# Minibinder design against a Tol-Pal-associated acyl-CoA thioesterase

The target is the Tol-Pal system-associated acyl-CoA thioesterase from Gammaproteobacteria; the sequence used may cover just one domain.

Target sequence: MYPTFTLPIRIYIEDTDAAGIVYYVNYLKFMERARTEYLRDIGFGHYLLTEDYLFVVRKADIRYKQPAKMDDLLSVSAQIIKLGKASLQFKQTLTRDDLILCEATIDIACVDKQNLKPCALPSRLTDLLLASHYE

Starting minibinder, 83 residues: GRAGFRFVIYAKPGLALPVEIYRDEDGDFRLSIEAVEYDPDEPPELSEDPEDFDDPEEYEEIRRAASEIADNALEFARENGLP

Structure prediction before any mutation:
Amino acid sequence: MYPTFTLPIRIYIEDTDAAGIVYYVNYLKFMERARTEYLRDIGFGHYLLTEDYLFVVRKADIRYKQPAKMDDLLSVSAQIIKLGKASLQFKQTLTRDDLILCEATIDIACVDKQNLKPCALPSRLTDLLLASHYE
Amino acid sequence: GRAGFRFVIYAKPGLALPVEIYRDEDGDFRLSIEAVEYDPDEPPELSEDPEDFDDPEEYEEIRRAASEIADNALEFARENGLP
Repeated sequence: MYPTFTLPIRIYIEDTDAAGIVYYVNYLKFMERARTEYLRDIGFGHYLLTEDYLFVVRKADIRYKQPAKMDDLLSVSAQIIKLGKASLQFKQTLTRDDLILCEATIDIACVDKQNLKPCALPSRLTDLLLASHYE
Repeated sequence: GRAGFRFVIYAKPGLALPVEIYRDEDGDFRLSIEAVEYDPDEPPELSEDPEDFDDPEEYEEIRRAASEIADNALEFARENGLP
């Protein structure tokens, strides 16, 4: 089992439509921030600043259960539920006051920056992830 | 089947983002996006409205969400692996 990271995000007017409801696409942005901070928290750092590879979202499966609205304080989680040779699968939730607003499974692929073909996850990352893994 | 909206964003030659947006059996709004490589000489074909809608308000809600997703998916593809 891998640890869960949680990021607090306040909803501002810029995140919402005219009725004060968060645009569906912004949930993806919030989840991306949580994944970025997860990698920082385990000691890997800014994955977008690496020279040899990129992390791309290969697949996203999202269930929107309840709307988020202006001035909500969300708890955005990220947990790795599958570690592949060239991929990561995240389970993510957005929560307000213990109410789950959104659930997602996000598949991340590692690709070579030069040719954009799949490549293995850096060993430094997999070592950090395995060190955080527990039964 | 289910009321939904399917479309494909062509992020660049050889890379497509099939998108499905629908309301599931429990009434929850669902979004599925997957990055797919394709032969640029044989692009995949998908209709704009693969499912009939009984409720005009549900159709409009899903169409609006699909438009939002299309704009962000294209930007996401450009920023995350398509130098």

The site combines a strand running from the target's Leu54 to Tyr64 with a helical patch around its Tyr24, Val25, Leu28 and Lys29. The starting binder pairs its third strand with that target strand through backbone hydrogen bonds and lays its helix against the patch.

Nothing here has been tested at the bench: all structures and effects on binding are model predictions. Each mutant is made from, and compared with, the best design so far.

## The end of the helix and the paired strand

F76Y leaves predicted binding essentially unchanged and is not kept. In this pose the binder's residue 76 makes no lasting contact with the target as either phenylalanine or tyrosine, so the added hydroxyl has no evident partner.

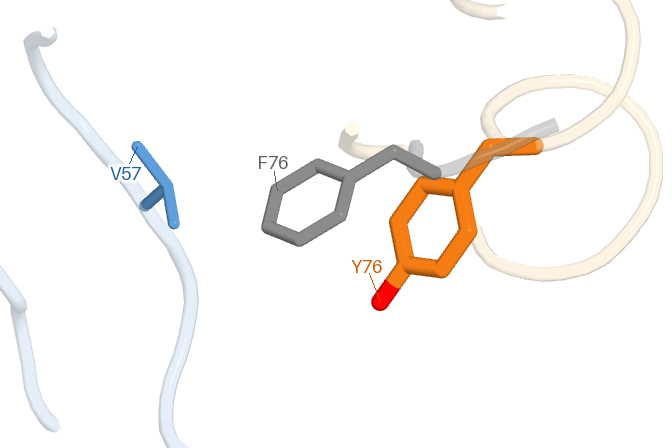
F76Y near the target's Val57, with the old side chain in gray, the new one in orange and target residues in blue. Only one of the repeated predictions is pictured each time, with dashes for its possible hydrogen bonds; the discussion ignores those that don't recur across predictions.

With N80F, predicted binding is greatly improved, and this mutant becomes the best design so far. The binder's Asn80 only grazes the target's Phe55 and Val56, whereas Phe80 lies against its Val57, Arg58 and Lys59 and forms a backbone hydrogen bond with Val57. The ring probably anchors the helix end by covering nonpolar parts of the target strand. In the new pose the binder's Phe76 also rests on the target's Tyr24, Val25 and Leu28, and its Asp28 gains a salt bridge to the target's Lys65.

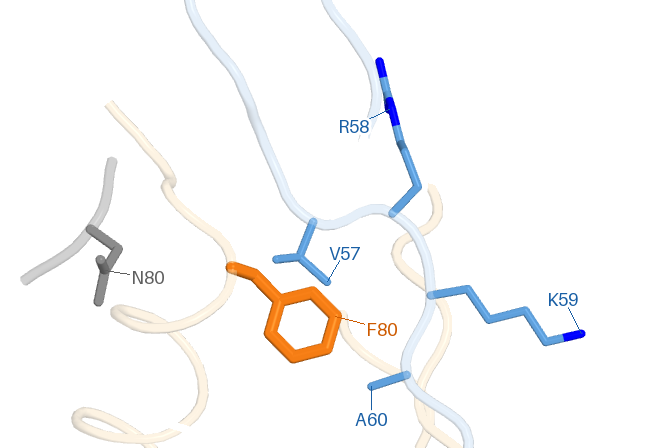
N80F with the target's Val57 to Ala60, the old binder overlaid on the new pose.

D28L+S32I+F80R sharply reduces predicted binding and is discarded. The binder's Leu28 cannot form the salt bridges that Asp28 makes with the target's Arg63 and Lys65. Its Arg80 holds on to the target's Val57 but loses Arg58 and Lys59, whose positive charge may repel it. Either loss could outweigh the new contact between the binder's Ile32 and the target's Asp61.

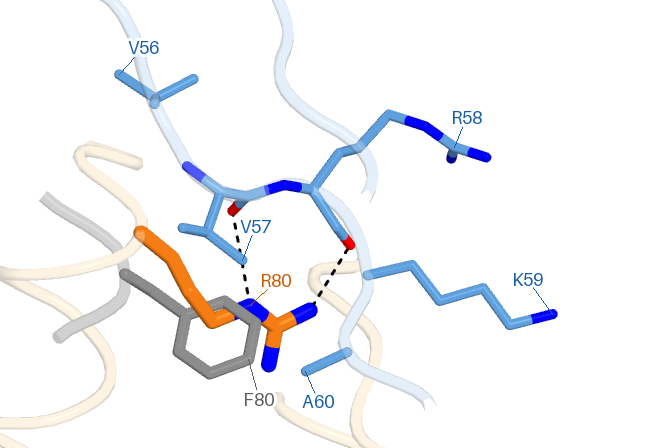
F80R with the target's Val56 to Ala60.

## The middle of the helix and the strand's side chains

For E68Q, predicted binding is about the same, and the edit is set aside. The binder's Glu68 sits near the like-charged Asp17 of the target. Glutamine replaces that repulsion with a hydrogen bond and still touches the target's Tyr23 and Tyr24, yet the tidier chemistry brings no clear gain.

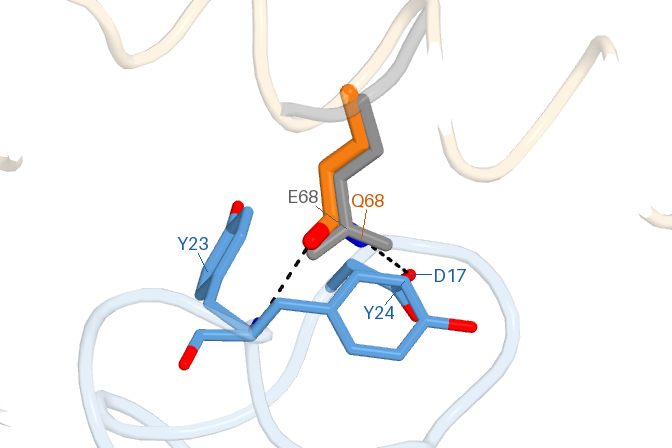
E68Q with the target's Asp17, Tyr23 and Tyr24.

R30K+E34K+I69L is predicted to bind far more weakly and is dropped. The binder's Lys30 loses the salt bridge that Arg30 makes with the target's Asp61, while staying near its positive Arg63. The binder's Lys34 puts another positive charge beside the target's Lys59, and its Leu69 has only a glancing contact with the target's Tyr24, where isoleucine sits snugly. Any of these could contribute.

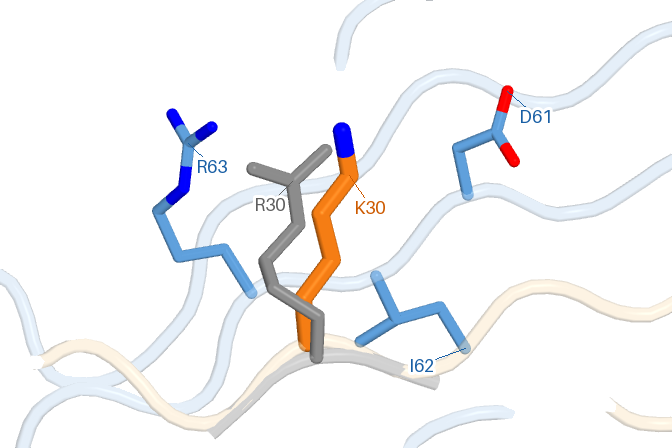
R30K with the target's Asp61, Ile62 and Arg63.

A35L+F76E+E79L brings a large reduction in predicted binding and is not carried forward. The binder's Leu35 keeps alanine's backbone hydrogen bond to the target's Arg58. On the binder's helix, however, residue 76 loses the target's Tyr24, Val25 and Leu28, and residue 79 loses its Leu28 and Lys29. A carboxylate facing this largely nonpolar patch is a plausible cause, though it is not tested alone.

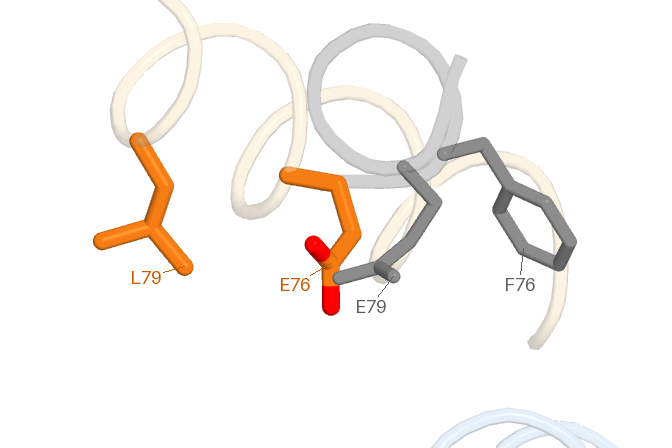
E79L and F76E, the old binder overlaid on the new pose, with no target residue near enough to draw.

## The strand beside the target's tyrosines

L31I has no clear effect on predicted binding, so leucine stays. The binder's Ile31 preserves the backbone hydrogen bond with the target's Ile62 and the contact with its Tyr64, while trading side-chain contact with Ile62 for Tyr24. Either aliphatic shape appears to suit this spot.

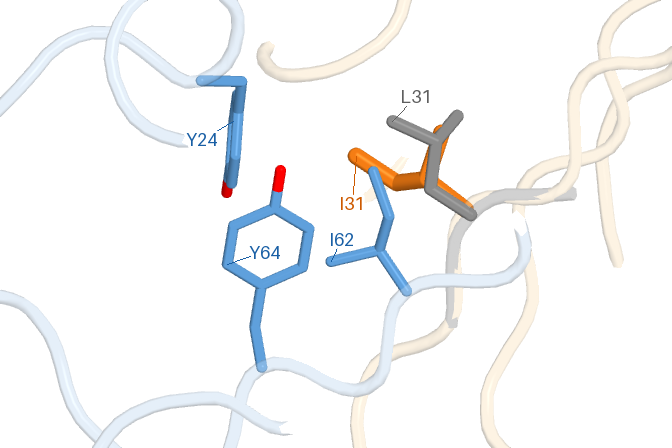
L31I with the target's Tyr24, Ile62 and Tyr64.

Under L31R, predicted binding is severely reduced, and the edit is rejected. The binder can no longer be placed reliably on the target, so no new contacts can be described. Its Leu31 nestles against the target's Ile62 and Tyr64, and burying a long, charged side chain there is probably too costly.

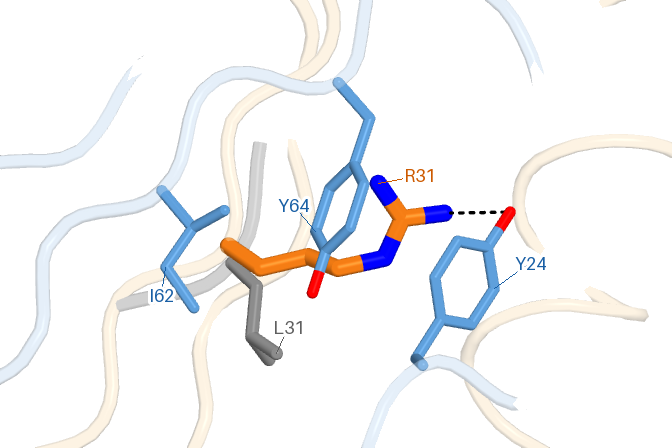
L31R with the target's Tyr24, Ile62 and Tyr64.

I33V+N72Q+F76H greatly reduces predicted binding and is also left behind. The binder's Val33 keeps the backbone hydrogen bond to the target's Ala60, and its Gln72 still meets the target's Val25. Its His76, smaller and more polar than phenylalanine, loses the helical patch, and the whole binder shifts. Position 76 is a likely contributor, but the edits cannot be separated.

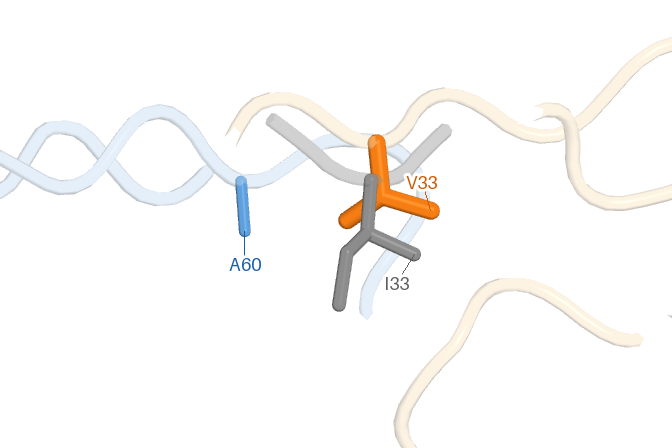
I33V with the target's Ala60.

With F29L+E68Q+E79L, predicted binding is improved, making this the best design so far. The binder's Leu29 keeps phenylalanine's contacts with the target's Tyr24 and Tyr64, including the backbone hydrogen bond to Tyr64. Its Gln68 again bonds to the target's Asp17, and its Leu79 takes over glutamate's place against the target's Leu28 and Lys29. Leucine may be a better neighbor for Leu28, but the contacts change too little to explain the gain. Since E68Q alone is neutral, the other edits or the combination probably matter.

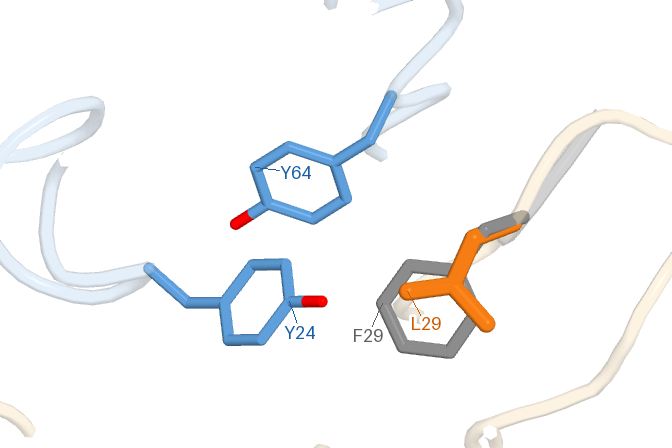
F29L with the target's Tyr24 and Tyr64.

## The rim of the interface

E57A leaves predicted binding where it is and is not adopted. Neither side chain at this position of the binder's helix stays in contact with the target, which fits the lack of effect.

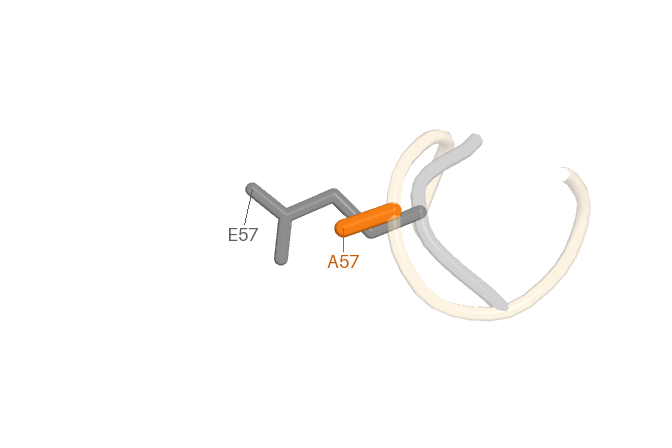
E57A, with no target residue near enough to draw.

K12R+S32V+N72H improves predicted binding and becomes the best design so far. The binder's His72 reaches the target's Tyr23 as well as Val25, while asparagine meets only Val25. Its Arg12 merely brushes the target's Leu116, and its Val32 lightly touches the target strand, where valine's preference for β structure may help. Salt bridges also appear from the binder's Asp26 and Glu34 to the target's Arg63 and Lys59, respectively, although the bond to the target's Asp17 disappears. No single edit can be credited.

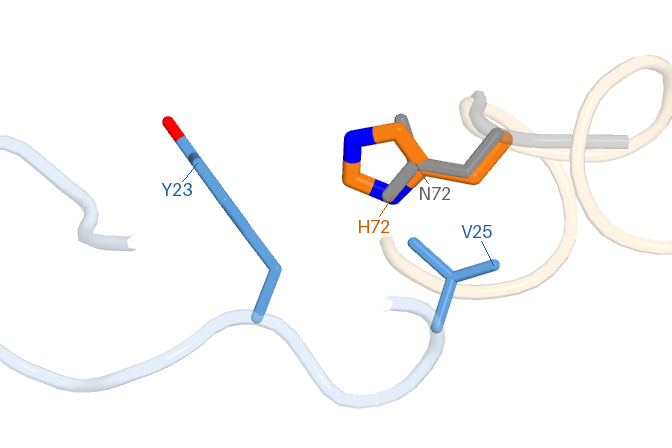
N72H with the target's Tyr23 and Val25.

For R12H+D28T+R30Y, predicted binding is reduced, and the edits are not retained. The binder's Thr28 and Tyr30 still touch the target, but the salt bridges from these positions to its Lys65 and Asp61 are gone, as are those from the binder's Asp26 and Glu34. The binder's His12 gives up only a marginal contact, so lost charge pairing seems the likelier explanation.

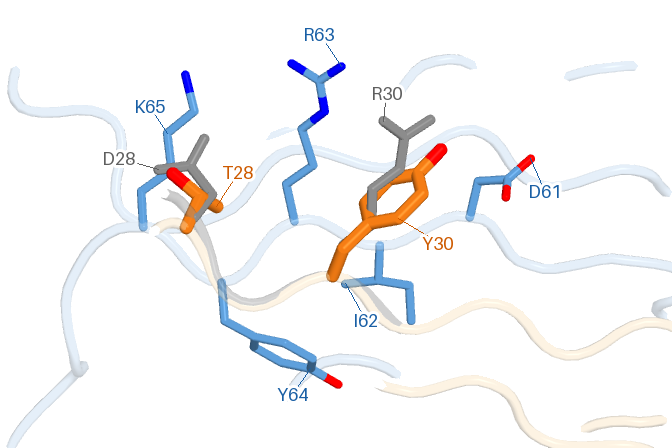
D28T and R30Y with the target's Asp61 to Lys65.

## The helix face on the target's helical patch

On this background, F76Y leaves predicted binding practically unchanged, and phenylalanine stays. The binder's Tyr76 keeps the ring against the target's Val25 and Leu28 and adds a hydrogen bond to the Val25 backbone. That bond may only repay the cost of taking the hydroxyl out of water.

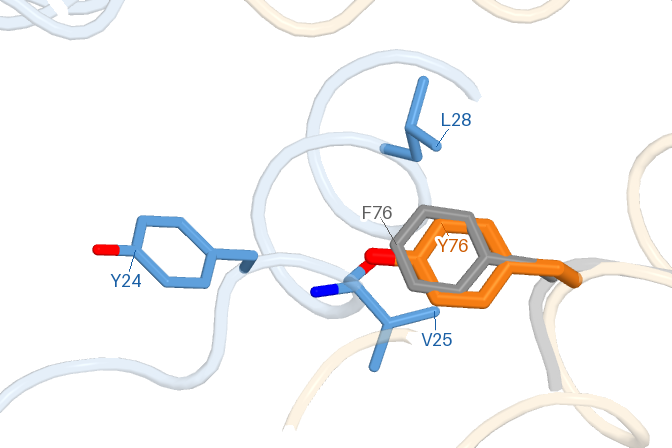
F76Y with the target's Tyr24, Val25 and Leu28.

H72V+F76L+F80D causes a steep reduction in predicted binding and is discarded. The binder's Val72 loses the target's Tyr23, and its Leu76 no longer holds the target's Val25 and Leu28. Its Asp80 leaves the target's Val57 to Ala60 stretch and only skims Leu54 to Val56, much like the original asparagine. Removing these rings together probably loosens the helix.

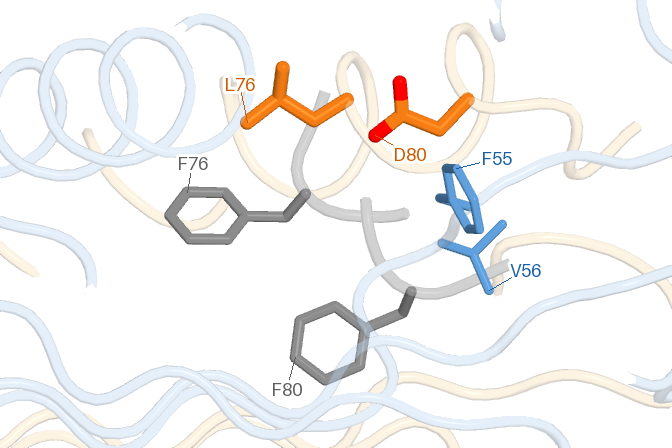
F80D and F76L with the target's Phe55 and Val56, the old binder overlaid on the new pose.

Predicted binding of E34Q+A65Y+F76E is greatly reduced, so it is not kept. The binder's Gln34 loses the salt bridge to the target's Lys59, and its Glu76 again fails to engage the patch. Its Tyr65 touches the target's Tyr24, as alanine does, but the binder's Gln68 and Ile69 lose that tyrosine, perhaps displaced by the added bulk. The share of each edit is unknown.

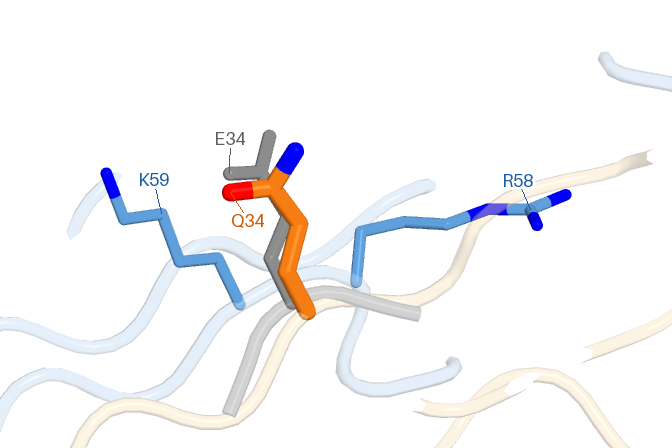
E34Q with the target's Arg58 and Lys59.

## What the target wants from a binder

The best design overall carries K12R+F29L+S32V+E68Q+N72H+E79L+N80F. Its interface is modelled with confidence, and its predicted binding is greatly improved over the start.

Final sequence: GRAGFRFVIYARPGLALPVEIYRDEDGDLRLVIEAVEYDPDEPPELSEDPEDFDDPEEYEEIRRAASQIADHALEFARLFGLP

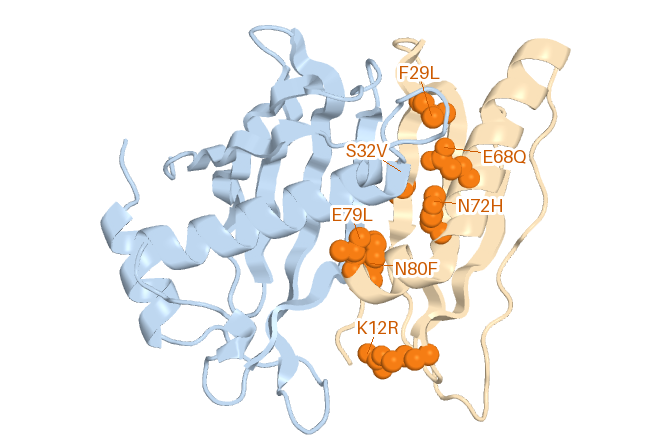
The final complex, with the target in pale blue, the binder in pale orange and side chains that differ from the start as orange spheres.

The predictions favor a binder strand whose backbone, at positions 29, 31, 33 and 35, pairs with the target's Tyr64, Ile62, Ala60 and Arg58. Binder position 31 suits leucine or isoleucine, and position 29 accepts leucine or phenylalanine. Complementary charges also appear useful, though the evidence comes from combined edits: acids at binder positions 26, 28 and 34 face the target's Arg63, Lys65 and Lys59, and the binder's Arg30 faces the target's Asp61.

On the binder's helix, the clearest gain comes from phenylalanine at 80, lying over the target's Val57 to Ala60. Position 76 favors phenylalanine or tyrosine against the target's Val25 and Leu28. The binder's Gln68, His72 and Leu79 fit around the same patch, although their individual benefit is unproven.

The predictions argue against arginine at binder position 31 and, less directly, against charged residues at 76 or 80, smaller side chains at 76, and giving up the strand's salt bridges.